# Side-chain changes in a minibinder against a Bacillaceae metallophosphoesterase

The target is a metallophosphoesterase family protein from Bacillaceae.

Target sequence: MKRTLVISDIHGCYDEFVKLLYLAKYSPSEDQLILLGDYIDRGKDSKKVIEKVMELVSNGAIALRGNHDDWLLCFLADPEMTTSYLAEGVGGFNTLISYLGLDYLKKESKIQSVVKRMKKEYNSHIQFLLNLPYYHETKDYIFVHAGINPFISDWKTDISNLSWIRWDFINSPIRNVVQTVVFGHTTCRTIHNSNEIWLSDDKIGIDGACCFGGQLNCLEITDKEINQYHVSNDNWEGLNGSPMPRLSAV

Starting binder: DDDDDDDDDAYYKFELFERLEDKLFRKATKLGASMKEFQRAMRIVFRAYDAGIEALEELLKALD

Predicted structure:
């Protein structure tokens, strides 16, 4: 009789995330919380979100890995090959600000120095992200950041699609599994022109585009029904409000 | 100078970005590219994003 609560694509929206957990009356002893990934980037509070997610997982929540979480890991492992992470549209620089502070990043011009400091001071956060699974499977549901490859029986081995797939998954009937697939990554607004949760016969999309002024959605699954909660992002100021100092390779 | 017009442009810009990302990811997958190669290729999308909506639209046409 334990209800399941599902949240995705927090993208540094800490205040909305905490409000949503309160609104849903989340209780770790009575609820299974599942987080679908993309905790960081774009929003202002990525470090606080990761700290909260680590706390929730220590109390029994399941956290999955999104493509932005992988992007940070790739950037820290090979920053010269992954400079795309720092682009304004990705929002990775806002994650770095949340960890190291804007004043430090304005003064520091060497990308390798930034990476070294992140590895030294926040190894526990890096190891947490490295250990996140890409999916969680129950009898009736598959929880995943982006979706599954609908065209192959061995979808679990197609790792990049689990965090990156979009329209090949969304537009295709799911016939290679029996479960309903719950996913984020592609915003509900793009799918059905509403930030509200998208429900279909075989898929449930929950990404409300919170970091872009939409809403943070929570899907509630019980034995009898599906419900939803949300918190609107009333304080969104757009991506243009944040300065982006330059970092260089050496 | 209507705030509604600015919000519509921001959402449209993000929609163009998602379409371009999806196209590049599908092309990279079809060619057997690594995730690093895909992420490097995304730099062209982000340069277009910084340049604005017209650049994103031109890039989307070029990838068709």
């Amino acid at each position: 009789m334990k209800r399941t609560l599902v949240i995705s694509d927090i993208h540094g929206c800490y205040d909305e995330f905490v409000k949503l957990l309160y609104l849903a009356k989340y209780s770790p002893s009575e609820d299974q919380l599942i987080l679908l990934g993309d905790y960081i980037d774009r929003g202002k509070d990525s470090k606080k979100v990761i700290e909260k997610v680590m706390e929730l997982v220590s109390n029994g929540a399941i956290a999955l890995r999104g493509n932005h979480d992988d992007w940070l890991l790739c950037f820290l492992a090979d920053p010269e090959m992954t400079t795309s992470y720092l682009a304004e549209g990705v929002g990775g620089f806002n994650t770095l600000i949340s960890y190291l502070g804007l004043d430090y990043l304005k003064k520091e011009s060497k990308i390798q120095s930034v990476v070294k400091r992140m590895k030294k001071e926040y190894n526990s956060h890096i190891q947490f992200l490295l250990n996140l699974p890409y999916y969680h499977e129950t009898k009736d549901y598959i929880f995943v950041h982006a979706g599954i490859n609908p065209f192959i029986s061995d979808w679990k081995t197609d790792i990049s699609n689990l965090s990156w797939i979009r329209w090949d998954f969304i537009n295709s009937p799911i016939r290679n599994v029996v479960q309903t697939v719950v996913f984020g990554h592609t915003t509900c607004r793009t799918i059905h022109n509403s930030n509200e949760i998208w429900l279909s016969d075989d898929k449930i999309g929950i990404d409300g585009a919170c970091c872009f002024g939409g809403q943070l959605n929570c899907l509630e699954i019980t034995d009898k029904e599906i419900n939803q909660y949300h918190v609107s992002n009333d304080n969104w100021e757009g991506l243009n409000g944040s300065p982006m100092p330059r970092l260089s390779a050496v | 100078d209507d705030d509604d017009d600015d919000d519509d442009d921001a959402y449209y810009k993000f929609e163009l970005f998602e379409r371009l990302e999806d196209k590049l990811f599908r092309k990279a997958t079809k060619l057997g590219a690594s995730m690093k190669e895909f992420q490097r290729a995304m730099r062209i999308v982000f340069r277009a994003y910084d340049a604005g909506i017209e650049a994103l639209e031109e890039l989307l046409k070029a990838l068709d």

All structures and binding outcomes here come from computation, not experiment.

## 1. Phe25Glu/Tyr49Phe

The Phe25Glu/Tyr49Phe variant is a far weaker predicted binder than the template, the best design so far (here the starting binder). In the template, Phe25 on helix 1 lies against target Ser160, Asn161 and Trp164, while Tyr49 on helix 2 meets target Gly89 and Leu239. The variant has no reliable bound model. Replacing a ring with a charge beside Trp164 is plausibly costlier than losing a hydroxyl.

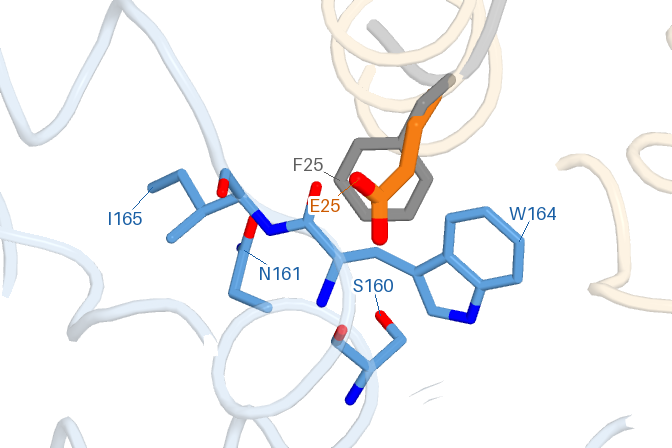
Phe25Glu overlaid on the template's pose near target Ser160, Asn161 and Trp164, with the old side chain gray, the new one orange and target residues blue. Only one of the repeated predictions is pictured each time, with dashes for its possible hydrogen bonds; the text counts only contacts that most of the models share.

## 2. Glu21Asp/Arg43Lys

Swapping in Glu21Asp/Arg43Lys leaves predicted binding about the same, and the template stays. The shorter Asp21 keeps the contact with target Trp164 and the salt bridge to target Arg166. Lys43 hydrogen-bonds to target Thr83, which arginine only grazes. Both changes preserve charge, which may explain the tolerance.

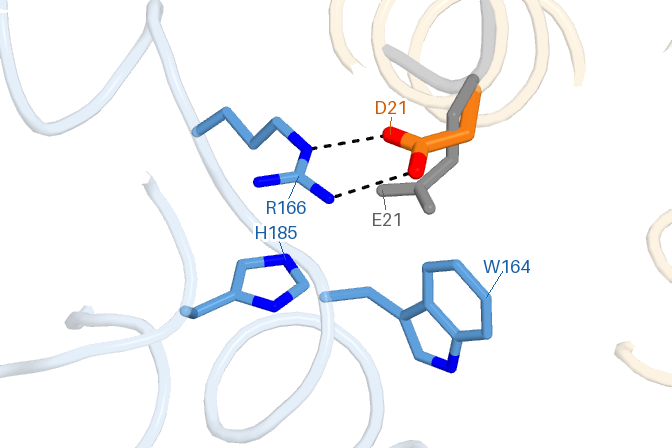
Glu21Asp beside target Trp164, Arg166 and His185.

## 3. Phe25Thr/Phe46Ile

With Phe25Thr/Phe46Ile, predicted binding weakens sharply. Besides Phe25, this removes the helix 2 ring that rests on target Trp71, Ser84, Ala87, Gly89 and Val90. No dependable placement emerges. Both replacements are smaller and β-branched, so either could fit poorly or destabilize its helix.

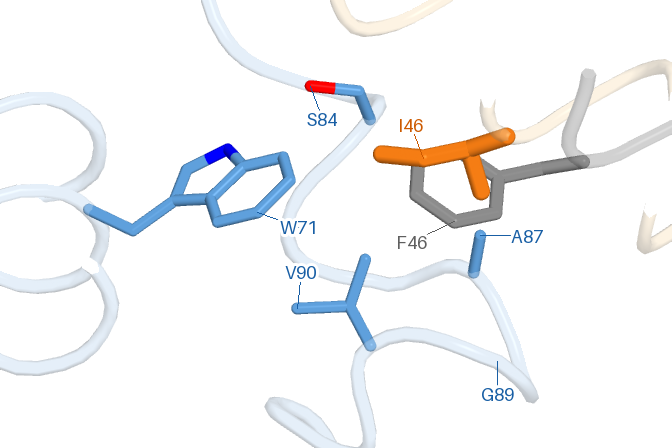
Phe46Ile overlaid on the template's pose near target Trp71, Ala87 and Val90.

## 4. Glu18Pro/Met35Phe

Following Glu18Pro/Met35Phe, the modelled complex shows severely impaired binding and an uncertain geometry. Template Glu18 forms a salt bridge with target Arg166 and a hydrogen bond with target Thr190. Proline can make neither and probably distorts helix 1. Any effect of replacing Met35, which touches target Trp164, cannot be separated out.

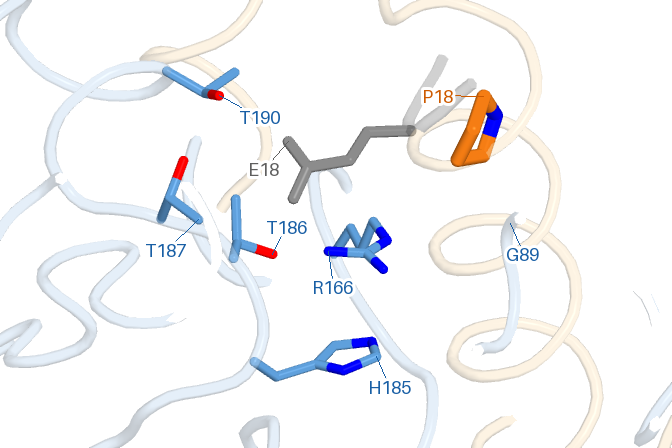
Glu18Pro overlaid on the template's pose near target Arg166, Thr187 and Thr190.

## 5. Phe38Tyr/Gln39Ala

Set against the template, Phe38Tyr/Gln39Ala is a much weaker predicted binder. Template Phe38 contacts target Trp164, and Gln39 contacts target Trp71, with a backbone hydrogen bond to target Ser84. The variant cannot be placed with confidence. An added hydroxyl may suit this aromatic patch poorly, and alanine may leave a gap.

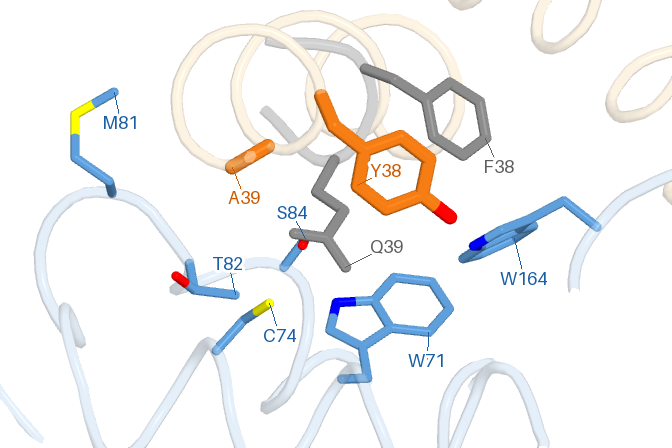
Gln39Ala and Phe38Tyr overlaid on the template's pose near target Trp71, Ser84 and Trp164.

## 6. Tyr11Trp/Arg40Met

Introducing Tyr11Trp/Arg40Met makes the binder stronger in the prediction, and this variant becomes the template. Tyr11 contacts target Arg189, whereas the larger Trp11 also reaches target Ala209 and Phe212. On helix 2, Met40 settles against target Met81, which arginine only brushes. Both add nonpolar contact, so either may contribute.

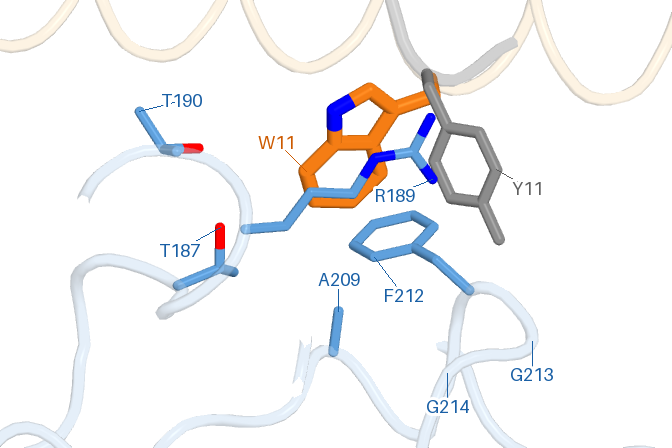
Tyr11Trp beside target Arg189, Ala209 and Phe212.

## 7. Asp22Gln/Phe46Asp

With Asp22Gln/Phe46Asp, computed binding falls steeply, and no trustworthy bound model remains. Template Asp22 lies against target Arg166 and Trp167, and glutamine removes its complementary charge. Asp46 would bring a carboxylate to the nonpolar surface of target Trp71, Ala87 and Val90, probably the larger penalty.

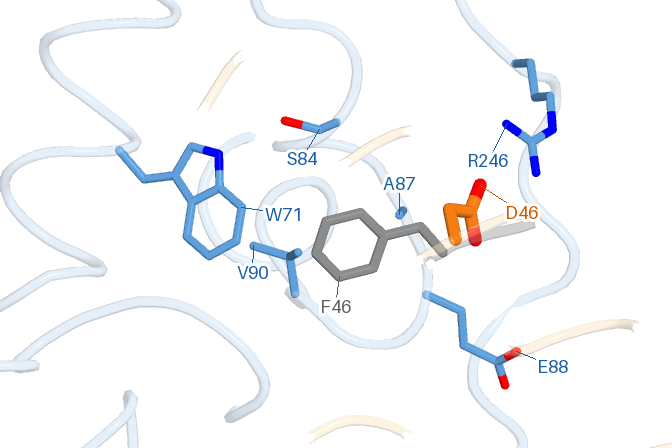
Phe46Asp beside target Trp71, Ala87, Glu88 and Val90.

## 8. Trp11Gln/Glu15Thr

After Trp11Gln/Glu15Thr, the complex shows greatly impaired predicted binding. Gln11 only skims target Arg189 and Phe212 and no longer reaches Ala209, while Thr15 loses a marginal contact with target Thr190. New contacts from binder Met42 to target Trp71 and Trp164 do not compensate. Loss of the ring is the likelier cause.

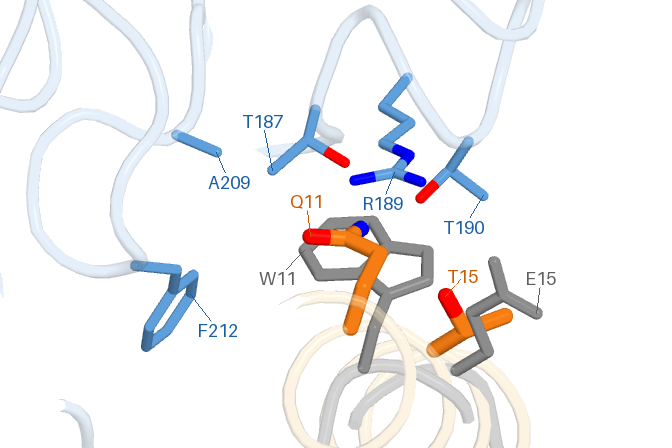
Trp11Gln and Glu15Thr near target Arg189, Thr190 and Phe212.

## 9. Arg43Tyr

The Arg43Tyr variant is predicted to bind about as well as the template, which is retained. In this template, Arg43 hydrogen-bonds to target Thr83 and the backbone of target Glu80. Tyrosine makes only glancing contact with target Thr83 and Ser84, so those bonds appear dispensable.

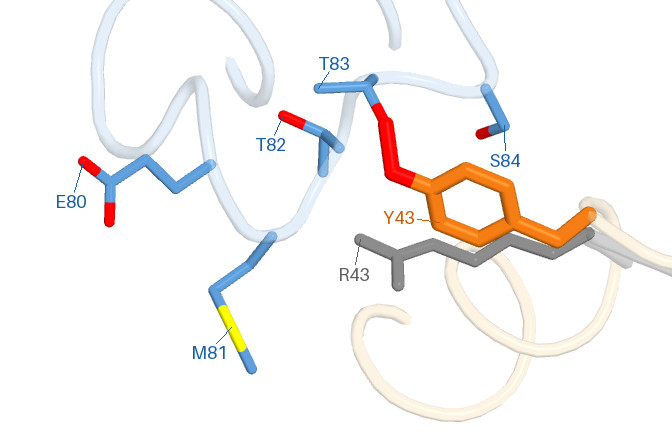
Arg43Tyr beside target Glu80, Thr83 and Ser84.

## 10. Glu21Arg/Phe46Met

Swapping in Glu21Arg/Phe46Met leaves a far weaker predicted binder with no well-defined pose. Arg21 would replace the salt bridge to target Arg166 with likely repulsion. Met46 remains nonpolar but may cover target Trp71 and Val90 less snugly than phenylalanine.

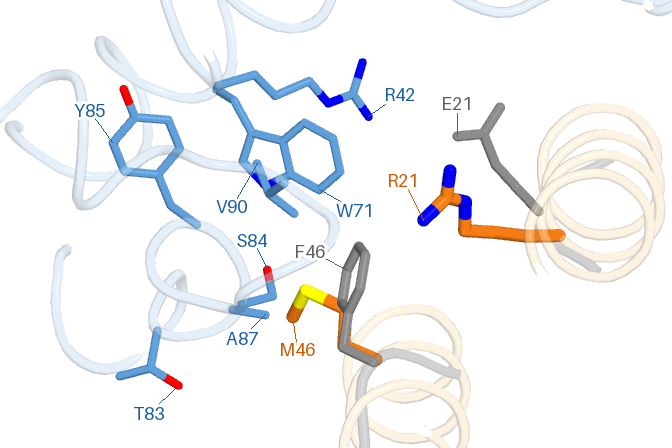
Phe46Met and Glu21Arg overlaid on the template's pose, with target Trp71, Ser84, Ala87 and Val90 drawn.

## 11. Asp22Trp/Asp50Gln

With Asp22Trp/Asp50Gln, predicted binding weakens greatly, and the binder's placement becomes uncertain. Gln50 removes a negative charge close to target Glu88, which should be harmless or helpful. Suspicion therefore falls on Trp22, which puts a bulky neutral ring where a small acid meets target Arg166 and Trp167.

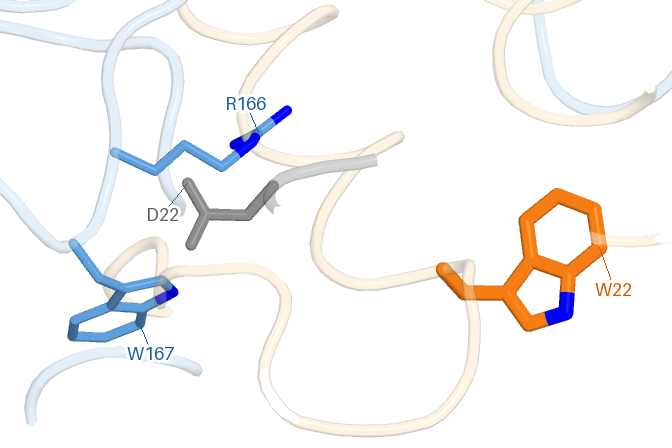
Asp22Trp overlaid on the template's pose beside target Arg166 and Trp167.

## 12. Phe17Met/Asp50Tyr

Following Phe17Met/Asp50Tyr, the complex shows improved predicted binding, and both changes enter the template. Met17 on helix 1 reaches target Gly89, whereas phenylalanine has no persistent target contact. Tyr50 only grazes target Glu88 but removes the like-charge pairing. Either gain could outweigh the lost hydrogen bond from binder Glu18 to target Thr190.

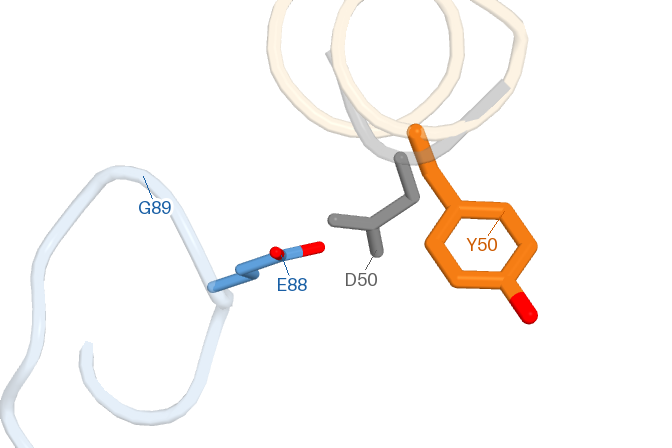
Asp50Tyr beside target Glu88 and Gly89.

## 13. Phe14Ala/Arg43Lys

Compared with the template, Phe14Ala/Arg43Lys is a weaker predicted binder. Ala14 loses the ring contact with target Phe212. Lys43 keeps the contact with target Ser84 and hydrogen-bonds to target Thr83, while binder Glu18 gains hydrogen bonds to target Thr187 and Thr190. Since Lys43 is tolerated in variant 2, the missing ring probably explains the decline.

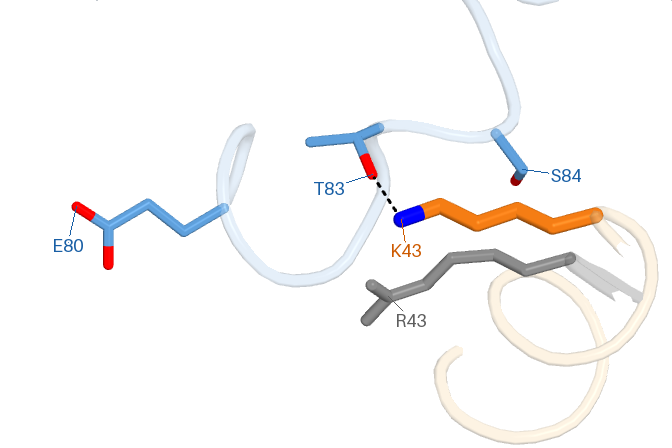
Arg43Lys beside target Glu80, Thr83 and Ser84.

## 14. Gln39Leu

Introducing Gln39Leu gives a stronger predicted binder, which becomes the template. Leucine keeps glutamine's contacts with target Trp71 and Thr82 and the backbone hydrogen bond to target Ser84, and also reaches target Cys74 and Trp164. Binder Asp22 and Met35 lose touch with target Trp167 and Ser160, respectively. This lone change accounts for the gain, probably because a hydrocarbon suits the space between the tryptophans better than an amide.

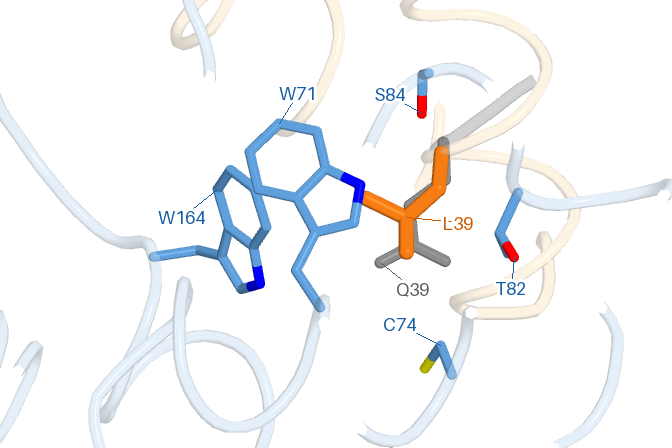
Gln39Leu among target Trp71, Cys74, Thr82 and Trp164.

## 15. Phe38Ile/Leu39Glu

With Phe38Ile/Leu39Glu, computed binding drops sharply. Ile38 still touches target Trp164, but Glu39 loses target Thr82 and Trp164 and brings its charge close to target Asp70. Binder Phe46 also loses target Ser84 and Ala87, and gains along helix 1 do not compensate. An acid in this nonpolar site is the likelier culprit.

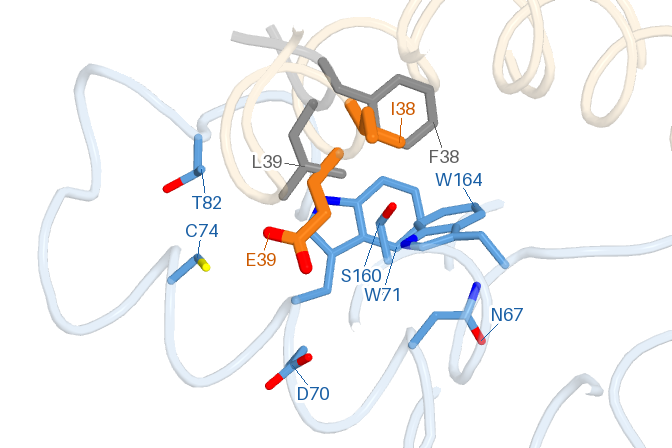
Leu39Glu and Phe38Ile near target Asp70, Trp71, Cys74 and Trp164.

## 16. Asp7Pro/Phe46Leu

After Asp7Pro/Phe46Leu, the modelled complex shows improved binding, and both changes are carried forward. Neither residue at binder position 7 steadily contacts the target, and Leu46 meets the same target residues as phenylalanine. Binder Trp11, Met42 and Tyr49 gain contacts with target Thr187, Trp71 and Glu88, respectively. This suggests slightly better seating, but the contacts do not reveal which change is responsible.

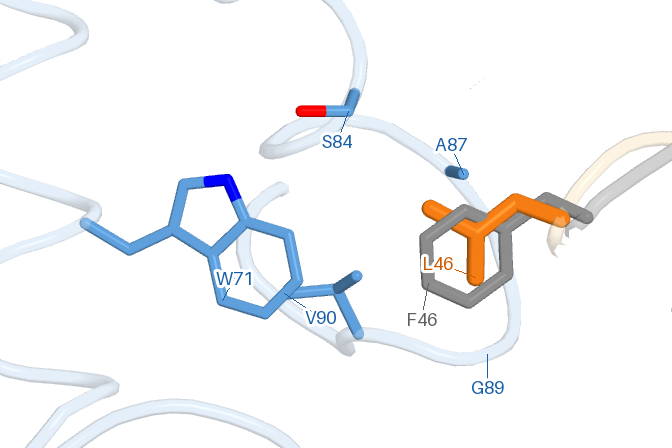
Phe46Leu among target Trp71, Ser84, Ala87, Gly89 and Val90.

## 17. Trp11Tyr/Glu15Met

The Trp11Tyr/Glu15Met variant is roughly equivalent to the template in predicted binding and is not adopted. Tyr11 keeps target Arg189 and gives up Ala209 and Phe212, but hydrogen-bonds to target Thr187 and Thr190, perhaps an even exchange. Met15, like glutamate, only brushes target Thr190.

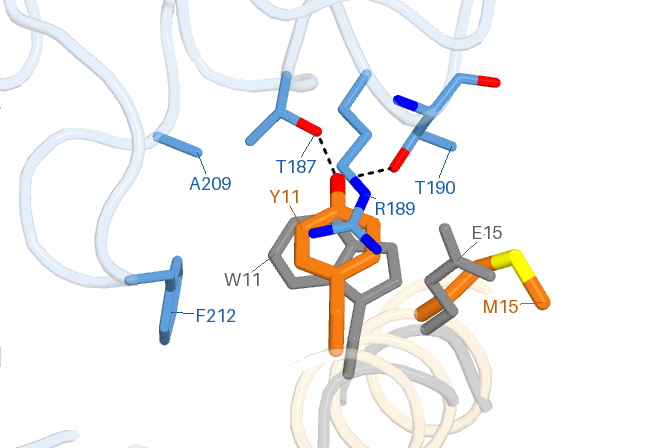
Trp11Tyr and Glu15Met near target Thr187, Arg189, Thr190 and Phe212.

## Final design and target preferences

Variant 16 is the best overall, carrying Asp7Pro/Tyr11Trp/Phe17Met/Gln39Leu/Arg40Met/Phe46Leu/Asp50Tyr. Its interface is modelled with confidence, and it is predicted to bind far better than the starting binder.

Final binder: DDDDDDPDDAWYKFELMERLEDKLFRKATKLGASMKEFLMAMRIVLRAYYAGIEALEELLKALD

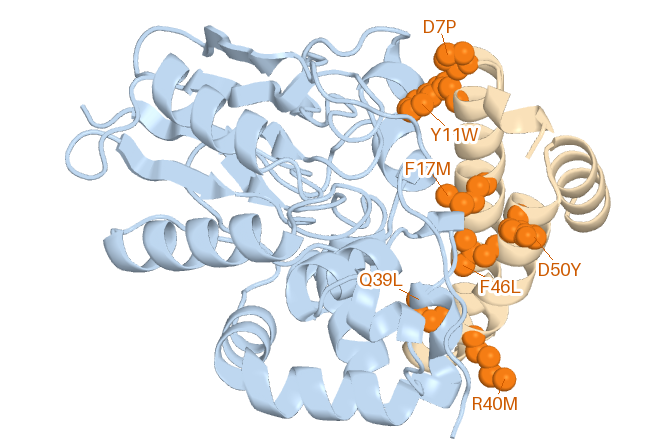
The final complex, with the target pale blue, the binder pale orange and side chains that differ from the start as orange spheres.

The predictions favor nonpolar coverage of target Trp71 and Trp164. The clearest evidence is for leucine at binder position 39, which touches both. Binder Phe25, Met35 and Phe38 also meet Trp164, and leucine or phenylalanine at position 46 covers Trp71, Ala87 and Val90. Near target Arg189 and Phe212, the models prefer aromatic rings at binder positions 11 and 14.

They also favor keeping acids at binder positions 18, 21 and 22 around target Arg166. Methionines at 17 and 40 and a neutral residue at 50, near target Glu88, accompany predicted gains, while position 43 accepts arginine, lysine or tyrosine.

The predictions argue against acids at binder positions 25, 39 and 46, proline at 18, a positive charge at 21, bulk at 22, and loss of the rings at 11, 14 or 25. These cautions come from paired changes, so each position's share remains an inference.